# Changing a nanobody against a Chryseobacterium DUF4139 protein

The target, from a DUF4139 domain-containing protein of an unclassified Chryseobacterium: MNDKANEKFFSSYQEKTFTYDLIIHNNKKEVITIDIKDQIPLSKDESIKIELLQSDNADVDKEKGFLSWNVKISPSETKKFRVSYKVRYPKDFSLSNLK

The starting binder, a 126-residue nanobody: QVQLVESGGGLVQAGGSLRLSCAASGRTSSINGMGWFRQAPGKEREIVGAIYLRIELIYYADSVRGRVTISRDYAQNTVYLQMNSLKPEDTAVYYCAATRDRDPLSIIDEDAYDYWGQGTQVTVSS

Computed backbone of the complex, before any changes:
Amino acid sequence: MNDKANEKFFSSYQEKTFTYDLIIHNNKKEVITIDIKDQIPLSKDESIKIELLQSDNADVDKEKGFLSWNVKISPSETKKFRVSYKVRYPKDFSLSNLK
Amino acid sequence: QVQLVESGGGLVQAGGSLRLSCAASGRTSSINGMGWFRQAPGKEREIVGAIYLRIELIYYADSVRGRVTISRDYAQNTVYLQMNSLKPEDTAVYYCAATRDRDPLSIIDEDAYDYWGQGTQVTVSS
Repeated sequence: MNDKANEKFFSSYQEKTFTYDLIIHNNKKEVITIDIKDQIPLSKDESIKIELLQSDNADVDKEKGFLSWNVKISPSETKKFRVSYKVRYPKDFSLSNLK
Repeated sequence: QVQLVESGGGLVQAGGSLRLSCAASGRTSSINGMGWFRQAPGKEREIVGAIYLRIELIYYADSVRGRVTISRDYAQNTVYLQMNSLKPEDTAVYYCAATRDRDPLSIIDEDAYDYWGQGTQVTVSS
């Protein structure tokens, strides 16, 4: 039996932060305009909380977890967009089950 | 190993709309991007737009930006090109193509494309 002090706070929960970079380099001779869309996980399980920490000026649809950027990239330019989010979950849950 | 079949071409009046479809079959899991290209008589083939499938990164050529939309149907391995406000200069054979290149911006480079469809004619009358 886990620590069941019926505390509603964090003794039976874990947190993990996921951070990644979307890196795009333009090797063409002209400015390229692109639309980028990405998605962070959603959960319908109230015991799992997802908090967006960084999205580098993305337009955010919190209901669907969509991040979007409209980006102009000059010749030879590299753009980087960092996405970071935190997941708080029960210790007996496998994060591989997130969609 | 990948087959691409275009459909939806035809004759349309200027100002009209057409939706092109590209169905992919075979070893489609190796495909990282898909693109639409067109070639008018006497001209070089040019990109219309493309999508990188691992993250939804979409490119549109300036000549069509604002008038076309690329979308996909994961269940049917199909990519669509919706064309609106068509002009006579949009008349061309339209080709679907697919790339295995993992660089997202390879979708803009015609030379990165490994698989090509047969093409479908789009004719826009004035």

The site consists mostly of target strands, including Ile24 to Asn26, Ile32 to Asp38, Phe66, Asn70 and Ile73, plus the loop residues Asn27, Lys28 and Glu30. It mixes hydrophobic side chains with charged ones.

Every structure and binding effect described here is a computational prediction, not a measurement. Each candidate is made from the best design so far, called the template. Numbering is sequential along each chain and follows no antibody scheme. All changes are in the binder, in or beside its binding loops, CDR1 to CDR3.

## Glutamate 56 to aspartate, tyrosine 59 to glycine, isoleucine 108 to valine

The starting binder has no reliable placement on the target, so Glu56 and Tyr59 in CDR2 and Ile108 in CDR3 have no known partners. Versus the template, this candidate is probably the weaker binder. It also lacks a dependable pose, so contacts cannot explain why, and the template stays.

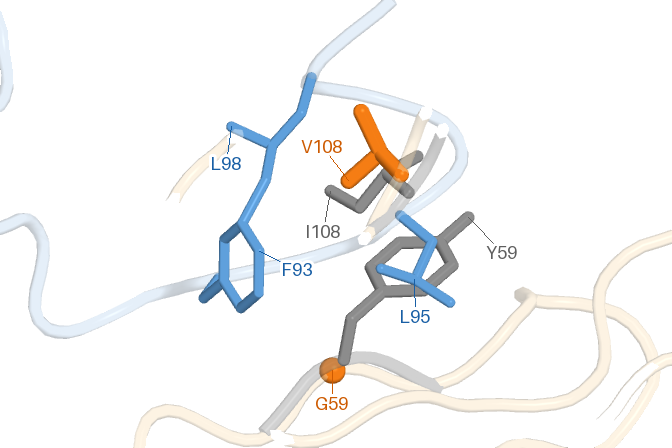
Isoleucine 108 to valine and tyrosine 59 to glycine near target Phe93, Leu95 and Leu98, with the old binder overlaid on the new pose (old side chains gray, new orange, target blue). In every panel, a dashed line is a polar contact in that particular model; a bond that most other predictions lack is treated as absent in the text.

## Serine 29 to phenylalanine, methionine 34 to isoleucine, leucine 53 to tryptophan

Ser29 and Met34 belong to CDR1 and Leu53 to CDR2, all without established contacts. Introduced together, these changes are a predicted setback for binding. The placement remains uncertain, and none is kept.

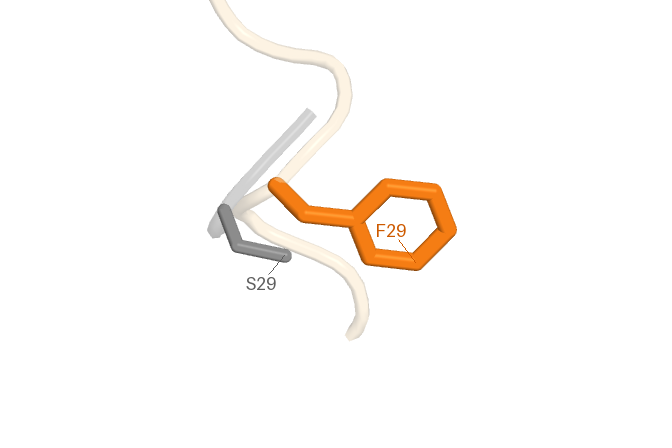
Serine 29 to phenylalanine, with no target residue close enough to draw.

## Leucine 53 to tryptophan

Here Leu53 changes alone. The prediction is no real gain, no real loss, so the template stays. The pose is still unresolved, but the result suggests that the previous setback involves the CDR1 changes.

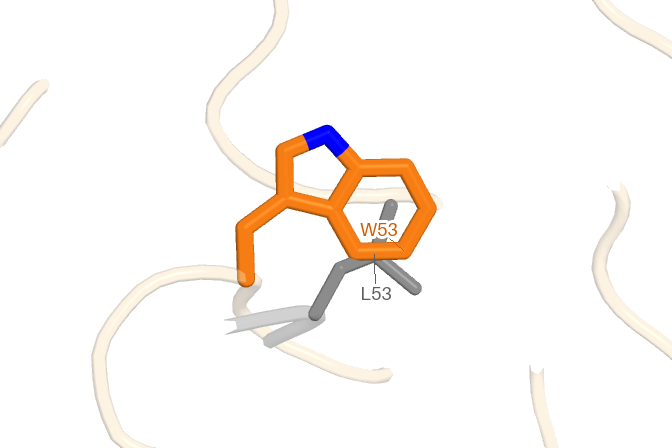
Leucine 53 to tryptophan, with no target residue within drawing range.

## Isoleucine 58 to methionine

Ile58, in CDR2, likewise has no assignable partner. Methionine renders the binder far more potent at binding the target in the prediction, and this candidate becomes the template.

A credible pose now appears. Met58 rests against target Asp35, and their backbones share a hydrogen bond. Binder Glu56 pairs similarly with target Lys37, so CDR2 seems to run alongside a target strand. Flexible methionine may fit here more easily than isoleucine, which branches next to the backbone, though the contacts alone do not explain so large a gain.

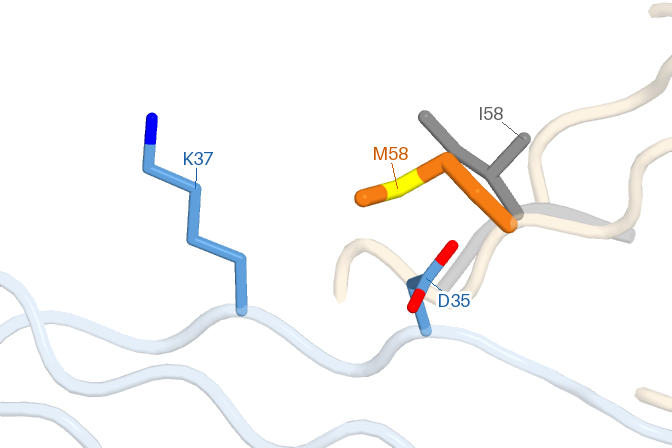
Isoleucine 58 to methionine beside target Asp35 and Lys37.

## Glutamate 56 to glycine, leucine 57 to serine, leucine 105 to phenylalanine, aspartate 109 to tryptophan

In CDR2, Glu56 lies against target Lys37, and Leu57 against Ile24, Ile34 and Ile36. In CDR3, Leu105 meets target Ile24, Asn26 and Ile34, while Asp109 grazes Lys28.

This candidate is probably a much weaker binder than the template and is set aside. No reliable pose remains. Glycine may loosen the strand, serine gives up hydrophobic surface, and the two aromatics may crowd CDR3, but their effects cannot be separated.

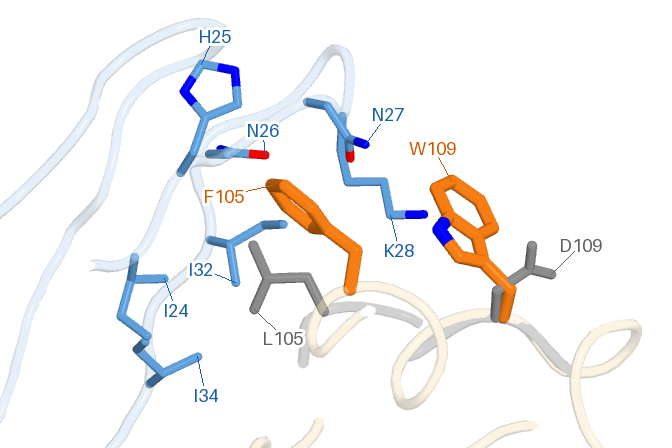
Leucine 105 to phenylalanine and aspartate 109 to tryptophan, overlaid on the earlier pose near target Ile24, Asn26, Lys28 and Ile34.

## Glutamate 56 to tryptophan, isoleucine 108 to alanine, aspartate 109 to glutamine

Glu56 pairs with target Lys37, Ile108 leans on Lys28 and Ile32, and Asp109 only brushes Lys28. The trio is a predicted improvement for binding, and all three changes enter the template.

Trp56 keeps the backbone bond and also reaches target Phe66. Ala108 has no lasting contact, but Gln109 hydrogen-bonds to target Lys28. Binder Asp103 gains a salt bridge to that lysine, and Leu105 extends to Lys28 and Ile32, while framework Arg65 loses a hydrogen bond to the backbone of target Thr33. Aromatic packing and a better-seated CDR3 could both contribute.

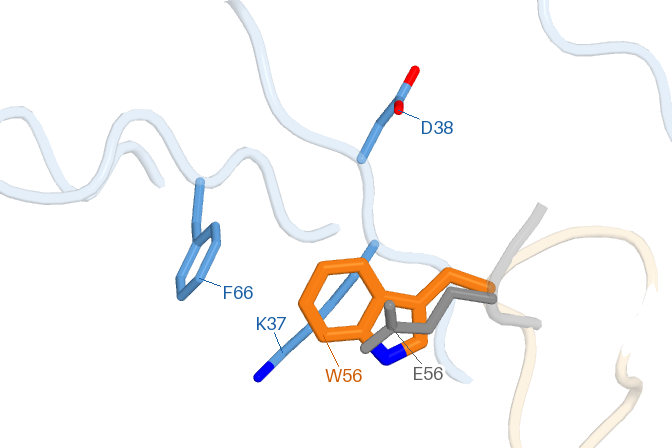
Glutamate 56 to tryptophan beside target Lys37, Asp38 and Phe66.

## Leucine 57 to arginine, aspartate 103 to glutamate, leucine 105 to asparagine

Leu57 sits on target Ile34 and Ile36, Asp103 pairs with Lys28, and Leu105 covers Ile24, Asn26, Lys28, Ile32 and Ile34. This candidate is one to drop, as it is expected to bind far worse. Its placement becomes uncertain, plausibly because charged and polar groups now face isoleucines that offer no bonding partners.

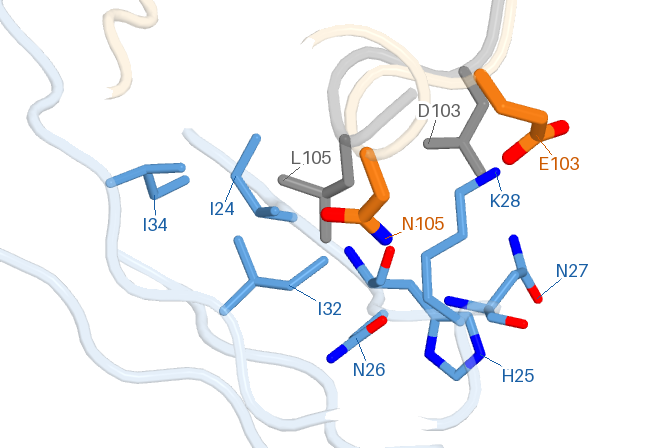
Leucine 105 to asparagine and aspartate 103 to glutamate, overlaid on the earlier pose near target Ile24, Lys28, Ile32 and Ile34.

## Tryptophan 56 to glutamine, leucine 57 to isoleucine, methionine 58 to isoleucine

Trp56 contacts target Lys37 and Phe66, Leu57 contacts Ile34 and Ile36, and Met58 lies across Asp35 and Lys37. The changes leave the binder less potent in the prediction, so the template stands.

Both backbone bonds survive, and Ile57 adds contact with target Ile24. However, Gln56 misses Phe66 and Ile58 no longer rests on Asp35. That lost packing is the likely cost.

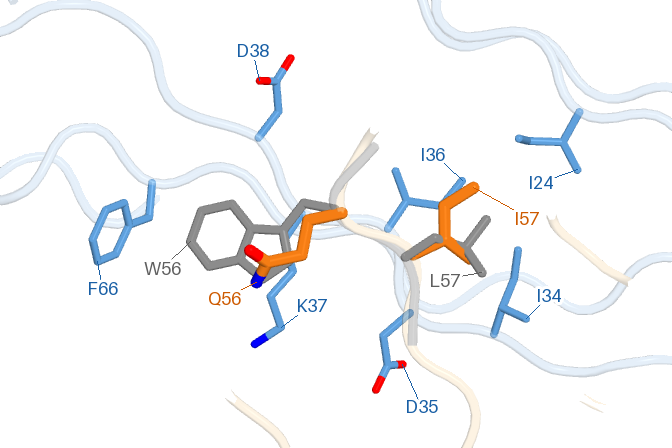
Tryptophan 56 to glutamine and leucine 57 to isoleucine among target Ile24, Ile34, Ile36, Lys37 and Phe66.

## Leucine 105 to methionine

Leu105 nestles among target Ile24, Asn26, Lys28, Ile32 and Ile34. Versus the template, the methionine variant is probably a far weaker binder, and leucine stays. The pose is no longer dependable. Since both residues are hydrophobic and similar in size, this spot seems to favor leucine's compact, branched shape.

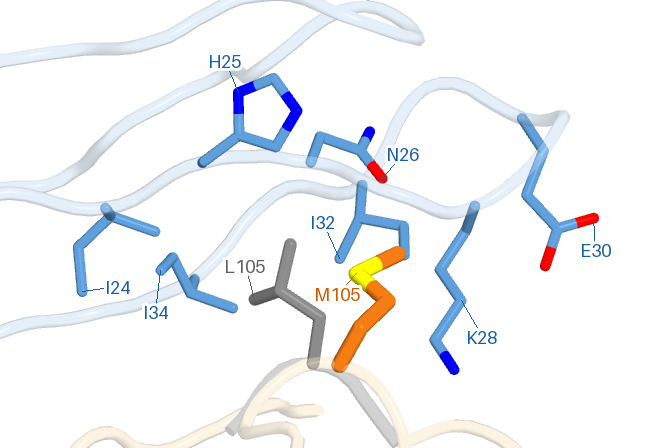
Leucine 105 to methionine, overlaid on the earlier pose near target Ile24, Asn26, Ile32 and Ile34.

## Serine 29 to aspartate, isoleucine 55 to glutamate, leucine 57 to isoleucine, aspartate 111 to glutamate

Ser29 and CDR3's Asp111 make no steady contact. In CDR2, Ile55 skims target Ile24, and Leu57 rests on Ile34 and Ile36. Together the changes are a computed improvement for binding, and all four join the template.

Ile57 keeps the same partners, and none of the three new acidic residues holds a contact. Binder Trp56 adds target Asp38, while binder Tyr59 loses its packing against target Ile32. Isoleucine's preference for strands may help, but the contacts do not clearly explain the gain.

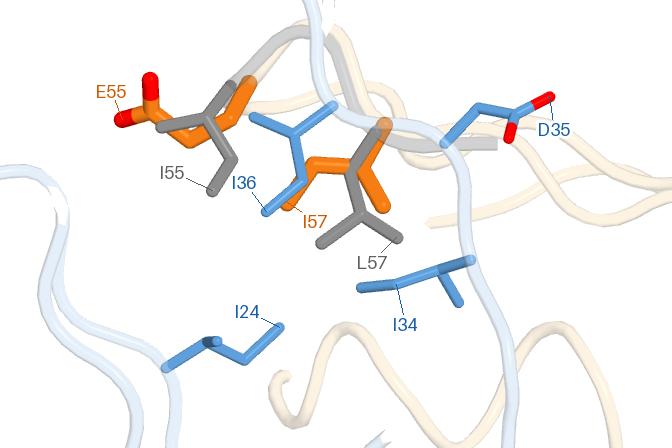
Leucine 57 to isoleucine and isoleucine 55 to glutamate near target Ile24, Ile34 and Ile36.

## Isoleucine 57 to asparagine

Ile57 lies against target Ile34 and Ile36. The asparagine variant is predicted to bind much worse and is dropped. It has no convincing pose, probably because an amide gives up water without finding partners on this hydrophobic surface. The serine and arginine candidates fit that reading.

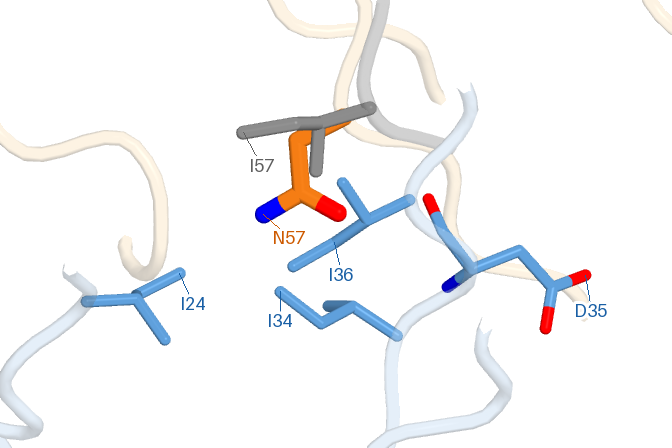
Isoleucine 57 to asparagine, overlaid on the earlier pose near target Ile34 and Ile36.

## Aspartate 101 to glutamine, aspartate 103 to valine, leucine 105 to methionine, glutamine 109 to leucine

All four CDR3 residues meet target Lys28: Asp101 faintly, Asp103 by a salt bridge, Leu105 by packing, and Gln109 by a hydrogen bond. Gln109 also bonds to target Glu30, and Leu105's patch now includes Ile73.

The changes render the binder far less potent in the model and are discarded. The pose turns unreliable. Valine and leucine cannot make those polar bonds, although Met105 alone might account for the result.

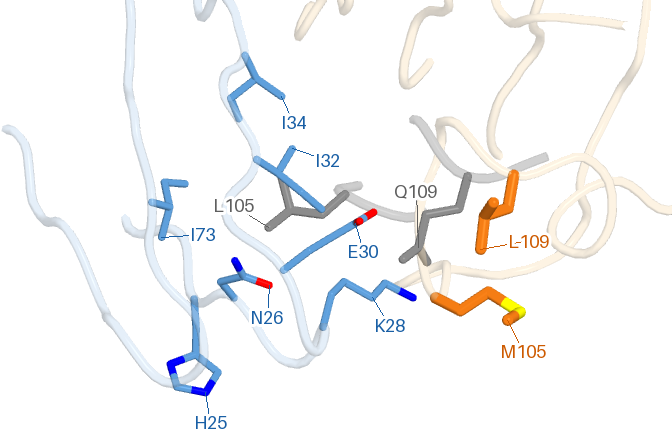
Leucine 105 to methionine and glutamine 109 to leucine, overlaid on the earlier pose near target Lys28, Glu30, Ile32 and Ile73.

## Tryptophan 56 to leucine, methionine 58 to histidine, tyrosine 59 to leucine

Trp56 spans target Lys37, Asp38 and Phe66, Met58 covers Asp35 and Lys37, and Tyr59 lightly touches Thr33 and Ile34. This candidate is probably much weaker than the template, which remains. No trustworthy placement emerges. Leucine may lack tryptophan's reach, and histidine may fit less readily than methionine.

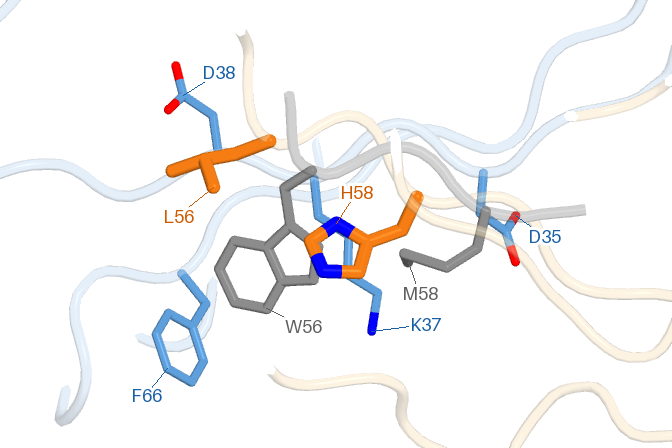
Tryptophan 56 to leucine and methionine 58 to histidine near target Asp35, Lys37, Asp38 and Phe66.

## Glutamate 55 to phenylalanine, tryptophan 56 to histidine, methionine 58 to lysine, arginine 102 to threonine

Glu55 and CDR3's Arg102 have no lasting contacts, while Trp56 and Met58 flank target Lys37. The set is a large predicted setback for binding and is not kept. The pose becomes doubtful. Histidine offers less surface than tryptophan, and Lys58, though near target Asp35, may be repelled by Lys37.

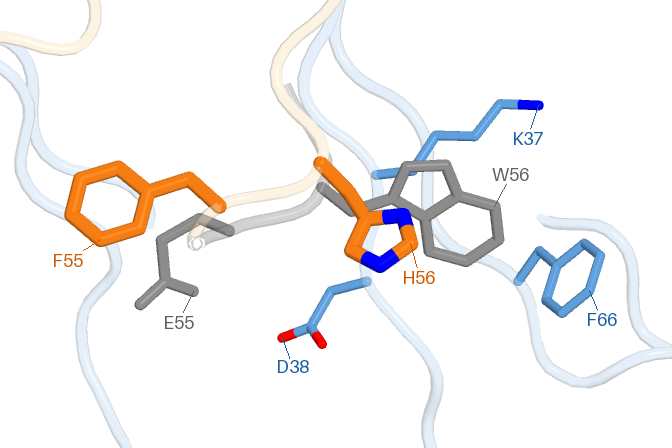
Tryptophan 56 to histidine and glutamate 55 to phenylalanine, overlaid on the earlier pose near target Lys37, Asp38 and Phe66.

## Isoleucine 57 to phenylalanine, proline 104 to lysine, serine 106 to isoleucine, glutamine 109 to methionine

Ile57 contacts target Ile34 and Ile36. In CDR3, Pro104 grazes target Ile24, while Ser106 and Gln109 hydrogen-bond to Lys28. This candidate is expected to bind far worse and is dropped. Without a firm pose the cause is uncertain: phenylalanine may be too bulky, losing proline may loosen the loop, and two polar partners of Lys28 disappear.

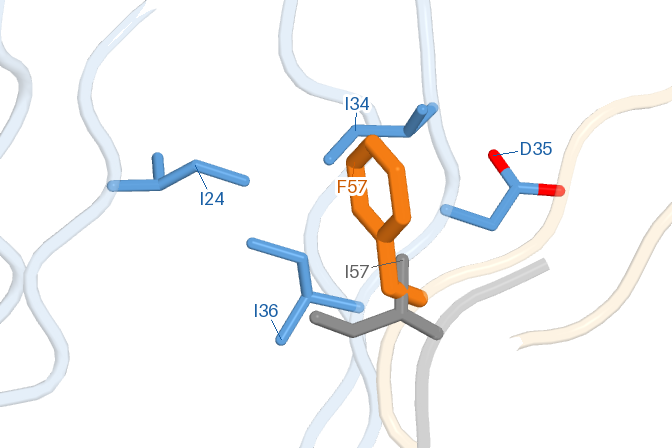
Isoleucine 57 to phenylalanine, overlaid on the earlier pose near target Ile24, Ile34 and Ile36.

## Methionine 58 to asparagine, aspartate 103 to glutamine, serine 106 to aspartate, alanine 108 to methionine

Met58 lies on target Asp35 and Lys37, Asp103 and Ser106 bond to Lys28, and Ala108 just reaches Ile32. These changes make the binder much less potent in the prediction, and the template holds. Again no pose is convincing. Shortening residue 58 and neutralizing residue 103 may both hurt, and an aspartate at 106 apparently does not compensate.

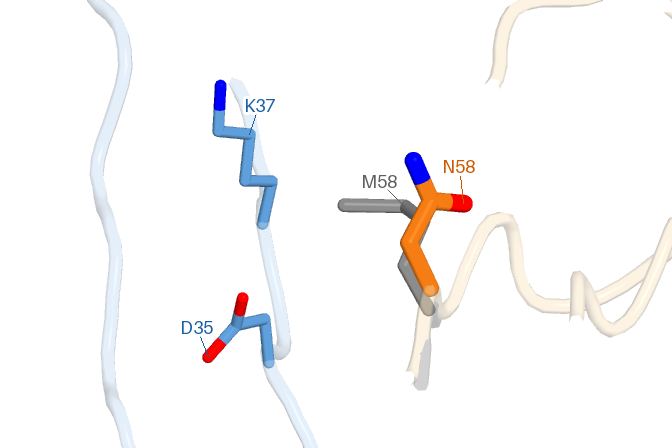
Methionine 58 to asparagine, overlaid on the earlier pose near target Asp35 and Lys37.

## What this target wants from a binder

The best design overall is the last template: QVQLVESGGGLVQAGGSLRLSCAASGRTDSINGMGWFRQAPGKEREIVGAIYLREWIMYYADSVRGRVTISRDYAQNTVYLQMNSLKPEDTAVYYCAATRDRDPLSIAQEEAYDYWGQGTQVTVSS

It carries Asp29, Glu55, Trp56, Ile57, Met58, Ala108, Gln109 and Glu111. It is predicted to bind far better than the start, with a confidently modelled interface.

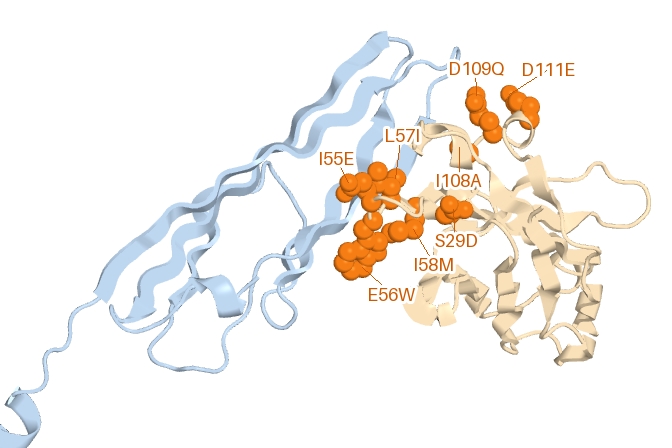
The final complex, with the target pale blue, the binder pale orange and side chains that differ from the start as orange spheres.

The predictions favor a CDR2 that pairs its backbone with target Asp35 and Lys37. Along it, they favor a broad aromatic at 56 reaching target Phe66, isoleucine or leucine at 57 against Ile34 and Ile36, and methionine at 58 across Asp35 and Lys37. Binder Arg65 adds a salt bridge to Asp35.

In CDR3, they favor leucine at 105 against target Ile24, Ile32, Ile34 and Ile73. Polar partners surround target Lys28: Asp103 for a salt bridge, and Ser106 and Gln109 for hydrogen bonds, with Gln109 also reaching Glu30.

The clearest things to avoid, each tested alone, are asparagine at 57, methionine at 105 and isoleucine in place of Met58. Shrinking Trp56 or removing Lys28's polar partners also looks unfavorable, though that evidence comes only from combined changes.